# Side-chain chemistry of a minibinder against a thioesterase family protein

The site on this thioesterase family protein consisted largely of loops, where nonpolar side chains lay among polar groups and exposed backbone. A binder had to cover the greasy surfaces while compensating nearby polar groups for the water it displaced. The starting design was a helical minibinder of 94 residues.

Target sequence: MNSKVFPKSFFEIDNSNPSVFHPTPQSKGPWDPTTLHGRVISGLAAYEVERFHIPESDKENLQLARLTVDMFRPAPMSALTVRNEVVRSGRRIKVVEVKIEANVPNRGQVEIARSSAVILRRSKNPPGDIWTPPEWEINPPSEDLPYPSENDPQSNSIWHSVSPEVSTKENFLPLKRLWIRETHNLVSGVMPSQLVKVAQVADFANPGANSGTNGLNYINADACLYLHRDPVGMWIGTDSFYHGADSGVSVGTITLYDKEGRFGTSNVCALGQER

Starting binder sequence: SERVIEVVKLINQLAQKPDQEKKDKIKKLLKEVKEDEKELDKLVRYIYLIASMFGAKDEEKVRKKVLKLIEKIVKSDDPDLIYGLLIYPSSFVN

Co-folded model of the target and the binder:
Amino acid sequence: MNSKVFPKSFFEIDNSNPSVFHPTPQSKGPWDPTTLHGRVISGLAAYEVERFHIPESDKENLQLARLTVDMFRPAPMSALTVRNEVVRSGRRIKVVEVKIEANVPNRGQVEIARSSAVILRRSKNPPGDIWTPPEWEINPPSEDLPYPSENDPQSNSIWHSVSPEVSTKENFLPLKRLWIRETHNLVSGVMPSQLVKVAQVADFANPGANSGTNGLNYINADACLYLHRDPVGMWIGTDSFYHGADSGVSVGTITLYDKEGRFGTSNVCALGQER
Amino acid sequence: SERVIEVVKLINQLAQKPDQEKKDKIKKLLKEVKEDEKELDKLVRYIYLIASMFGAKDEEKVRKKVLKLIEKIVKSDDPDLIYGLLIYPSSFVN
Repeated sequence: MNSKVFPKSFFEIDNSNPSVFHPTPQSKGPWDPTTLHGRVISGLAAYEVERFHIPESDKENLQLARLTVDMFRPAPMSALTVRNEVVRSGRRIKVVEVKIEANVPNRGQVEIARSSAVILRRSKNPPGDIWTPPEWEINPPSEDLPYPSENDPQSNSIWHSVSPEVSTKENFLPLKRLWIRETHNLVSGVMPSQLVKVAQVADFANPGANSGTNGLNYINADACLYLHRDPVGMWIGTDSFYHGADSGVSVGTITLYDKEGRFGTSNVCALGQER
Repeated sequence: SERVIEVVKLINQLAQKPDQEKKDKIKKLLKEVKEDEKELDKLVRYIYLIASMFGAKDEEKVRKKVLKLIEKIVKSDDPDLIYGLLIYPSSFVN
């Protein structure tokens, strides 16, 4: 099983305008109750690209190979307008830009995030062998792991995670390797696609790679997702393999896994901020 | 502590394959952990470190939630409450 419909969702599409998305309380970020979680912004970008540019009739031939999300400012807990534009259209390569706006009182529509998507047409791998780094010897959680009942307060968790490594005290290695599954639809009543799911997981490159002994003190300015295939199953694994920092600027990278192995990466750049 | 490490290992193993014997063992260990303040402190610290990476800021609030959940696990015939300790981290953030 790759996905399911959940009882709770991050957004509802406006009844009159399909470009407008109304956040639910479930989309609230952890830092400020008046702003959205960055992960749902990445999910919206993937949703927009997929619904307009990866049609079901051609889905087996098209790969969303790159999705970048630039986060210009905190997204308010208010309606978002999402628009897309084809920047390049060729036989094998399509580039799409997504703009996400919110209405701010006395300022009108303000662009809060922008995304660039690269869609590549699938074919055959060239012959020969290419060196790859060693893979994580994965052991993902069960596809049948239960969900809490809808009326249980634990059903408000916006993701589930399993840390496969047991850490002794003082060590933040539990986030170096993590399995994540989604618990909410992006859009009410719509089964989240595998691309929406991995776009939401891509935001975890920041806590995965940039957390330390004093917690997470970096705020990511972007999330850059690269995929050579779509994920399979309910669980997406993150393996944090790079952190670099100098003068309050950091870079974090995770490698993405599913039950069939490695399938992509996510990268973030971030500003040091102590709270 | 060996009990806290064993609880965490058993929960991770349950996440890979359901096992009633492991669920029963976890309930027994949690009873013992709950009654030993030093061991409870270590379990809470472990859970808090995970939750803090996702935004939790108050270890004492996390401690209270962990205690309530352990009491539910020990008293309930629903062993799936065990997953709430490690797998539902948003419960401790929000």

All structures and outcomes here came from a predictive model rather than measurement, and real binding may differ. Every substitution was in the binder, and each mutant was built on and compared with the incumbent, the best design up to that point.

## Mutant 1

With p.Glu2Asp + p.Val8Ile + p.Ile26Val, predicted affinity rose, and this mutant became the incumbent. Only position 8, in helix 1, steadily touched the target, where the larger isoleucine may have covered Val166 better than valine had. Binder Met53 also gained packing on target Phe204, and binder Tyr88 a hydrogen bond to the backbone of target Pro146. No substitution could be credited individually.

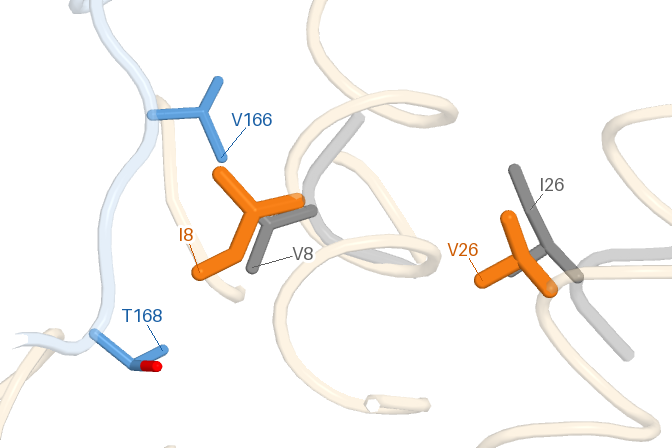
Substitutions p.Val8Ile + p.Ile26Val, with old side chains in gray, new ones in orange, and target Val166 and Thr168 in blue. The close-ups each come from a single predicted structure, whose polar contacts are dashed; the description keeps to bonds found in a majority of the models.

## Mutant 2

The combination p.Ile8His + p.Leu49His + p.Phe54Met + p.Ile87Tyr was predicted to weaken binding and was dropped. In binder helix 5, Tyr87 kept the backbone hydrogen bond with target Ser161 but lost isoleucine's contact with target His160. Binder His8 set a polar ring against target Val166, plausibly a poorer match. In helix 3, His49 added target Phe172, while Met54 stayed on target Trp159.

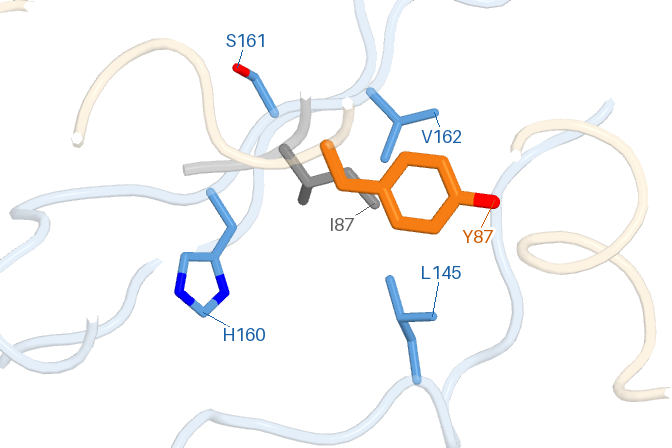
Substitution p.Ile87Tyr with target Leu145, His160, Ser161 and Val162.

## Mutant 3

For p.Ile5Phe + p.Ala15Gln + p.Asp80Phe, predicted affinity fell sharply, and the incumbent stayed. Both phenylalanines reached additional target residues, but Gln15, in binder helix 1, lost the backbone hydrogen bond that alanine had made with target Ser142. A small side chain may have been what let the two backbones approach, although the added rings could also have contributed to the loss.

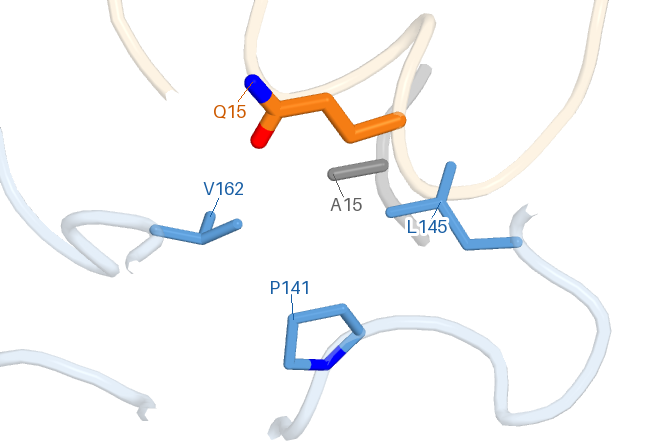
Substitution p.Ala15Gln with target Pro141, Leu145 and Val162.

## Mutant 4

Introducing p.Lys9Trp + p.Leu49Gln + p.Met53Leu + p.Phe54Leu left predicted affinity about level, so none was kept. Binder Trp9 only grazed target Val166, and Gln49 moved from target Thr213 to Leu173 and Pro174. Leu53 gave up much of methionine's reach, but both new leucines lay against target Trp159. This nonpolar patch seemed to accept an alternative packing arrangement.

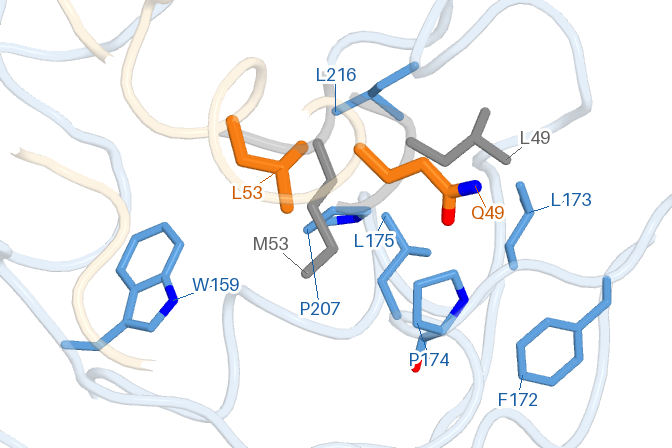
Substitutions p.Met53Leu + p.Leu49Gln with target residues including Trp159, Leu173, Pro174 and Pro207.

## Mutant 5

On its own, p.Leu69Asn made little difference to predicted affinity and was not carried forward. Both side chains at this helix 4 position merely brushed target Gln154, which probably explained the indifference to polarity.

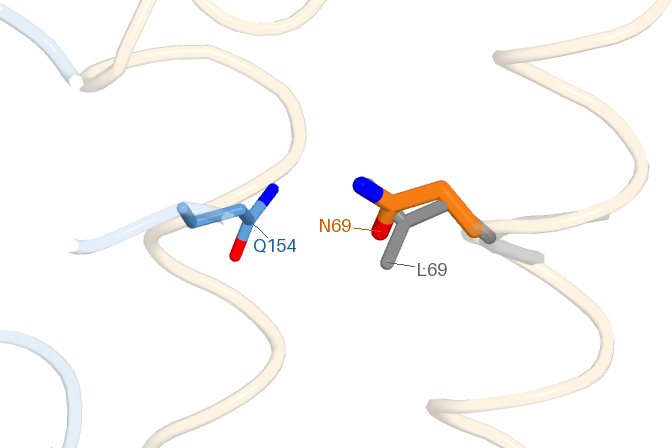
Substitution p.Leu69Asn with target Gln154.

## Mutant 6

The single substitution p.Lys57Thr was predicted to strengthen binding and joined the incumbent. Lysine in this binder loop had hovered at the edge of target Trp31 and Arg275, whereas threonine settled against Arg275. Removing a positive charge beside the arginine likely relieved repulsion and allowed closer packing.

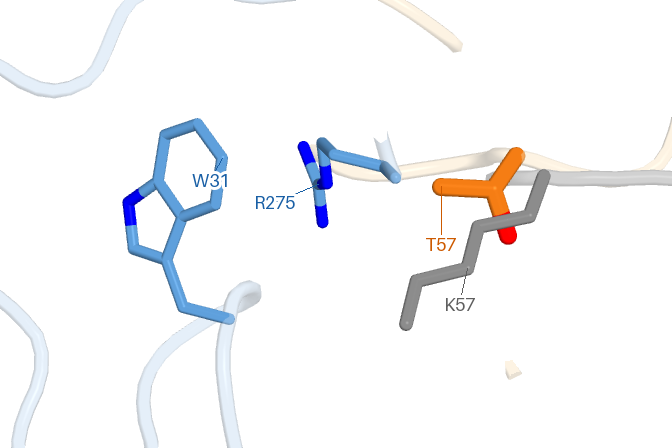
Substitution p.Lys57Thr with target Trp31 and Arg275.

## Mutant 7

The set p.Ile50Met + p.Gly55Ile + p.Pro89Phe + p.Ser90Asn was strongly disfavored by the calculation and discarded. The mutant could not be placed reliably on the target, leaving no new contacts to interpret. Previously, binder Ile50 had rested on target Leu175, and binder Ser90 had hydrogen-bonded to target Ser157 and the Ile158 backbone. Replacing a glycine and a proline may also have reshaped the binder's loops.

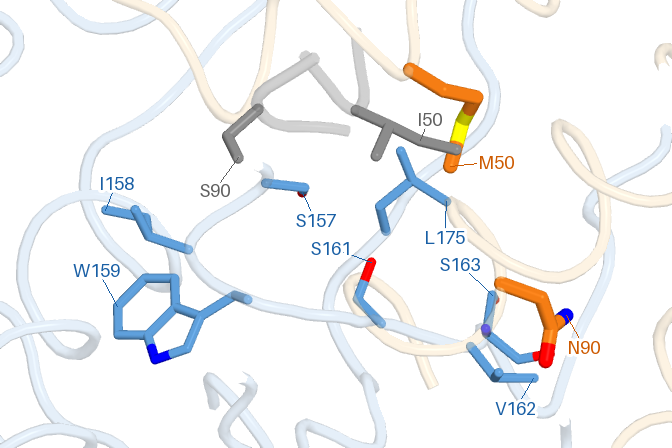
Substitutions p.Ser90Asn + p.Ile50Met laid onto the incumbent's pose, with target residues including Ser157, Ile158 and Leu175.

## Mutant 8

After p.Tyr46Phe + p.Phe54Leu + p.Lys72Phe + p.Ser90Lys, predicted affinity decreased greatly, and the incumbent stood. Position 72, in helix 4, lost its salt bridge with target Asp152, and Lys90 lost serine's hydrogen bonds to target Ser157 and Ile158. Leu54 kept target Trp159 but no longer reached Ser161 or Phe204. Fresh nonpolar contacts from binder Phe46 apparently could not repay these losses.

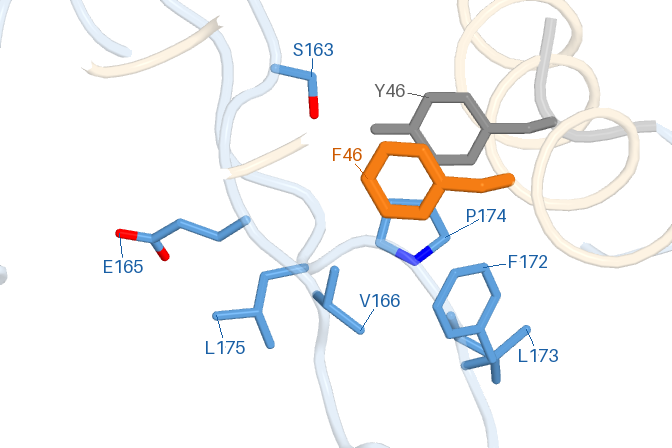
Substitution p.Tyr46Phe with target residues including Val166, Phe172, Pro174 and Leu175.

## Mutant 9

Together, p.Ile50Phe + p.Gly55Trp + p.Leu69Thr + p.Gly84Gln were predicted to weaken binding substantially and were rejected. Binder Phe50 met target Leu178 in place of Leu175, and both former glycines acquired contacts. However, the binder shifted, and its Met53 left target Leu178 and Phe204. The added bulk may have displaced helix 3.

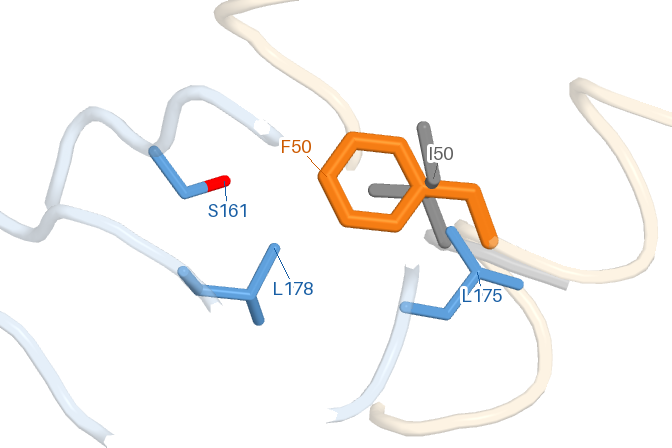
Substitution p.Ile50Phe with target Ser161, Leu175 and Leu178.

## Mutant 10

With p.Pro79Gly, predicted affinity fell, so proline was retained. Neither residue made a lasting contact with the target, and the contacts offered no clear explanation. Flexible glycine might have loosened helix 5, which carried binder Tyr83 and Ile87 to the interface.

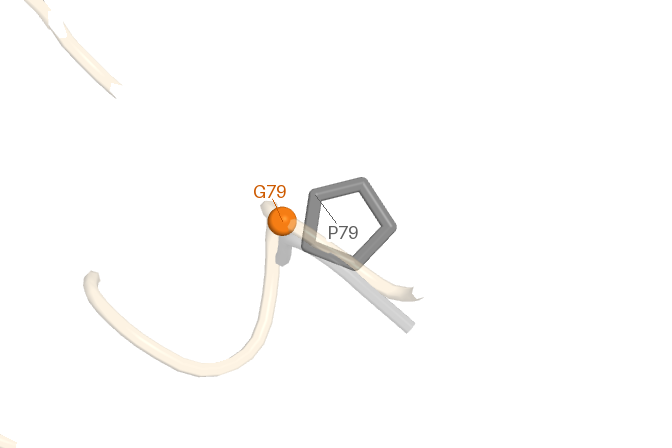
Substitution p.Pro79Gly, with no target residue near enough to draw.

## Mutant 11

The combination p.Gln13Glu + p.Ser52Thr + p.Lys64Glu + p.Ser90Asp increased predicted affinity and became the incumbent. In the binder's terminal loop, Asp90 preserved the hydrogen bonds to target Ser157 and the Ile158 backbone, and added one to the Trp159 backbone. A carboxylate can accept hydrogen bonds from neighboring backbone amides, which plausibly suited this stretch. Binder Thr52 came to rest on target Gly215, while the new glutamates had no stable partners. Individual contributions remained unresolved.

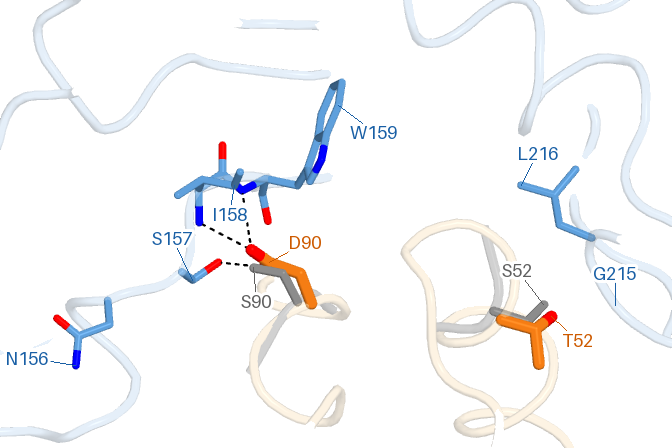
Substitutions p.Ser90Asp + p.Ser52Thr with target residues including Ser157, Ile158, Trp159 and Gly215.

## Mutant 12

For p.Lys42Ala + p.Tyr46His + p.Asp90Gly, predicted affinity fell steeply, and nothing was kept. Gly90 held target Ser157 through its backbone but had no side chain to engage Ile158 or Trp159, a likely cost. Binder His46 also had less contact with target Ser167 than tyrosine had, while position 42 stayed off the interface.

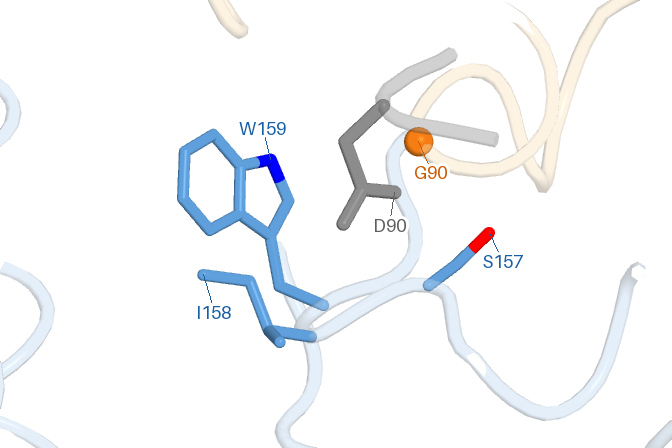
Substitution p.Asp90Gly with target Ser157, Ile158 and Trp159.

## Mutant 13

The set p.Arg45Ser + p.Tyr46Thr + p.Phe54His + p.Lys72His was heavily disfavored by the calculation, leaving the incumbent in place. Binder His54 lost target Phe204, His72 lost the salt bridge to target Asp152, and Ser45 and Thr46 only skimmed the target as the binder shifted. Histidine was perhaps too polar for position 54, and too short and weakly charged for position 72.

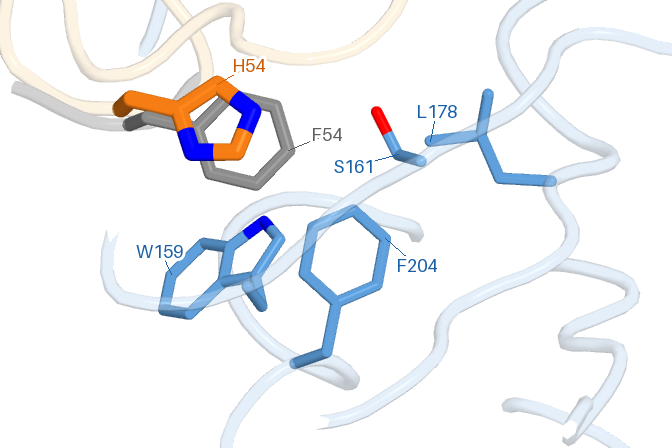
Substitution p.Phe54His with target Trp159, Ser161, Leu178 and Phe204.

## Mutant 14

With p.Phe54Leu + p.Asp80Met + p.Asp90Ile, predicted affinity decreased, and the mutant was set aside. Leu54 exchanged target Phe204 for Ile158, and Met80, in helix 5, extended to target Pro148. Ile90 lay along the target loop but could not reproduce aspartate's side-chain hydrogen bonds. The salt bridge from binder Lys72 also disappeared. Extra packing seemed an incomplete replacement for these polar interactions.

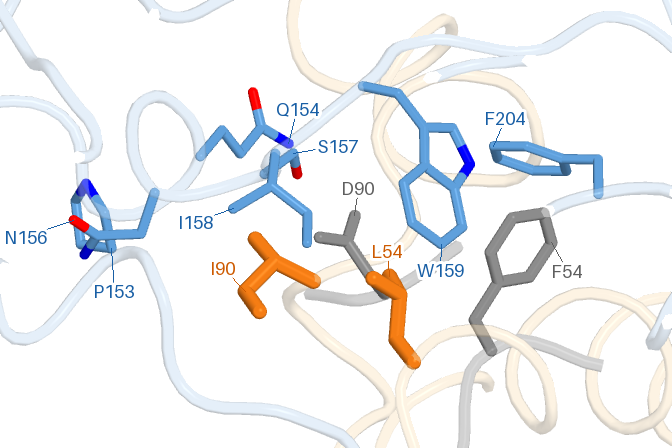
Substitutions p.Asp90Ile + p.Phe54Leu with target residues including Ser157, Ile158, Trp159 and Phe204.

## Mutant 15

Alone, p.Phe54Tyr was predicted to weaken binding greatly, so phenylalanine stayed. The ring still sat against target Trp159 and Phe204, and tyrosine even formed a hydrogen bond to Trp159. Yet binder Asp90 lost both its packing on that tryptophan and its hydrogen bond to the tryptophan's backbone, and binder Ser91 lost its hydrogen bond to target Gln154. Accommodating the hydroxyl apparently disturbed the adjoining polar network.

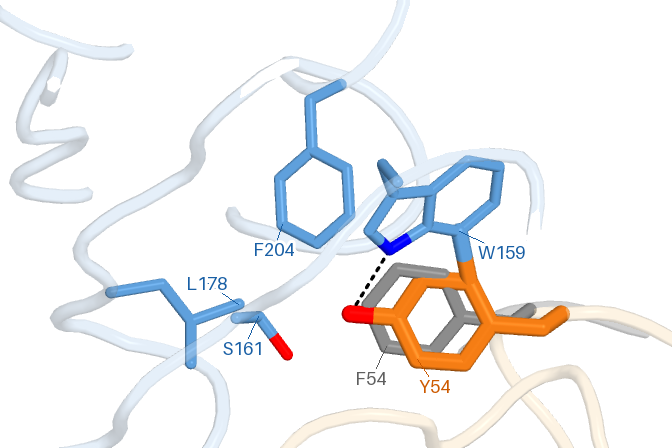
Substitution p.Phe54Tyr with target Trp159, Ser161, Leu178 and Phe204.

## Mutant 16

Following p.Tyr46Trp + p.Tyr83Met + p.Tyr88Leu, predicted affinity fell markedly, and the incumbent was unchanged. In the binder loop, Leu88 lost tyrosine's hydrogen bond to the backbone of target Pro146 and its packing on Pro148, Gln154 and His160. Met83 also left target Pro146. Although Trp46 bonded to the backbone of target Glu165, the binder shifted, suggesting that the tyrosines had helped seat it against the proline-rich loop.

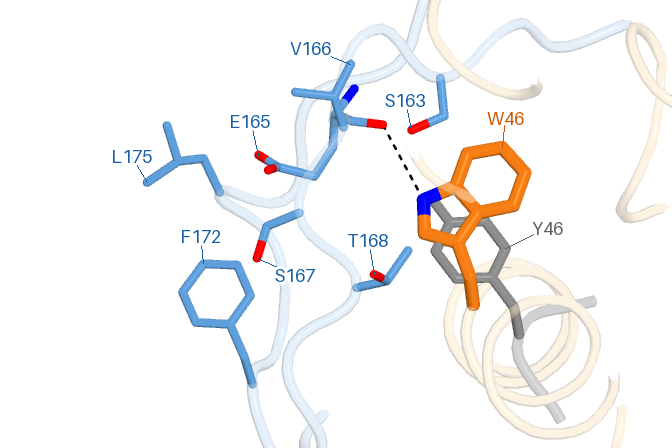
Substitution p.Tyr46Trp with target residues including Glu165, Ser167 and Thr168.

## Mutant 17

The combination p.Gln16Lys + p.Lys42Leu + p.Thr57Lys + p.Asp90Ser was strongly disfavored by the calculation and was not adopted. Lys16, in helix 1, lost glutamine's hydrogen bonds to target Asn139, and Leu42 scarcely reached the target. Lys57 restored a positive charge near target Arg275, while Ser90 held target Ser157 without engaging Ile158 or Trp159. Both reversions plausibly contributed, consistent with mutants 6 and 11.

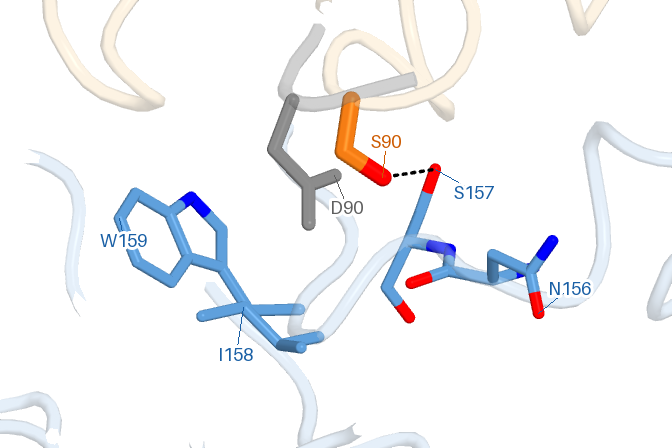
Substitution p.Asp90Ser with target Asn156, Ser157, Ile158 and Trp159.

## The resulting design

Mutant 11 was the best overall, with predicted affinity far above that of the starting design. It carried p.Glu2Asp + p.Val8Ile + p.Gln13Glu + p.Ile26Val + p.Ser52Thr + p.Lys57Thr + p.Lys64Glu + p.Ser90Asp, and its interface was modelled with confidence.

Final binder sequence: SDRVIEVIKLINELAQKPDQEKKDKVKKLLKEVKEDEKELDKLVRYIYLIATMFGATDEEKVREKVLKLIEKIVKSDDPDLIYGLLIYPDSFVN

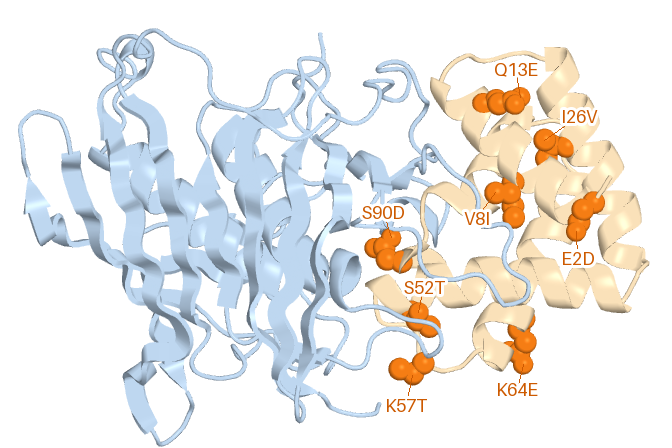
The final complex, with the target in pale blue, the binder in pale orange and side chains that differ from the start as orange spheres.

## What this target wanted from a binder

The predictions favored a nonpolar face on binder helix 3, with Ile50, Met53 and Phe54 covering target Leu175, Pro207, Phe204 and Trp159. Single substitutions gave the clearest evidence: phenylalanine was preferred to tyrosine at position 54, and neutral threonine to lysine at position 57, beside target Arg275. Leucine at 54 was tolerated in only one combination.

Around that face, on the less certain evidence of combined substitutions, the predictions favored specific polar partners: binder Asp90 for the target backbone at Ile158 and Trp159, Lys72 for target Asp152, and Gln16 for target Asn139. They also favored binder Tyr83 and Tyr88 against the proline-rich loop, aliphatic Ile8 and Ile87 on target Val166 and Val162 respectively, and a small Ala15 beside target Ser142.

The changes to avoid, by these calculations, were polar rings at binder position 54, positive charge at 57, glycine in place of Pro79, added bulk at 50 and 55 together, and loss of side-chain hydrogen bonding at 90. New packing generally failed to raise predicted affinity when established hydrogen bonds or the salt bridge were lost along with it.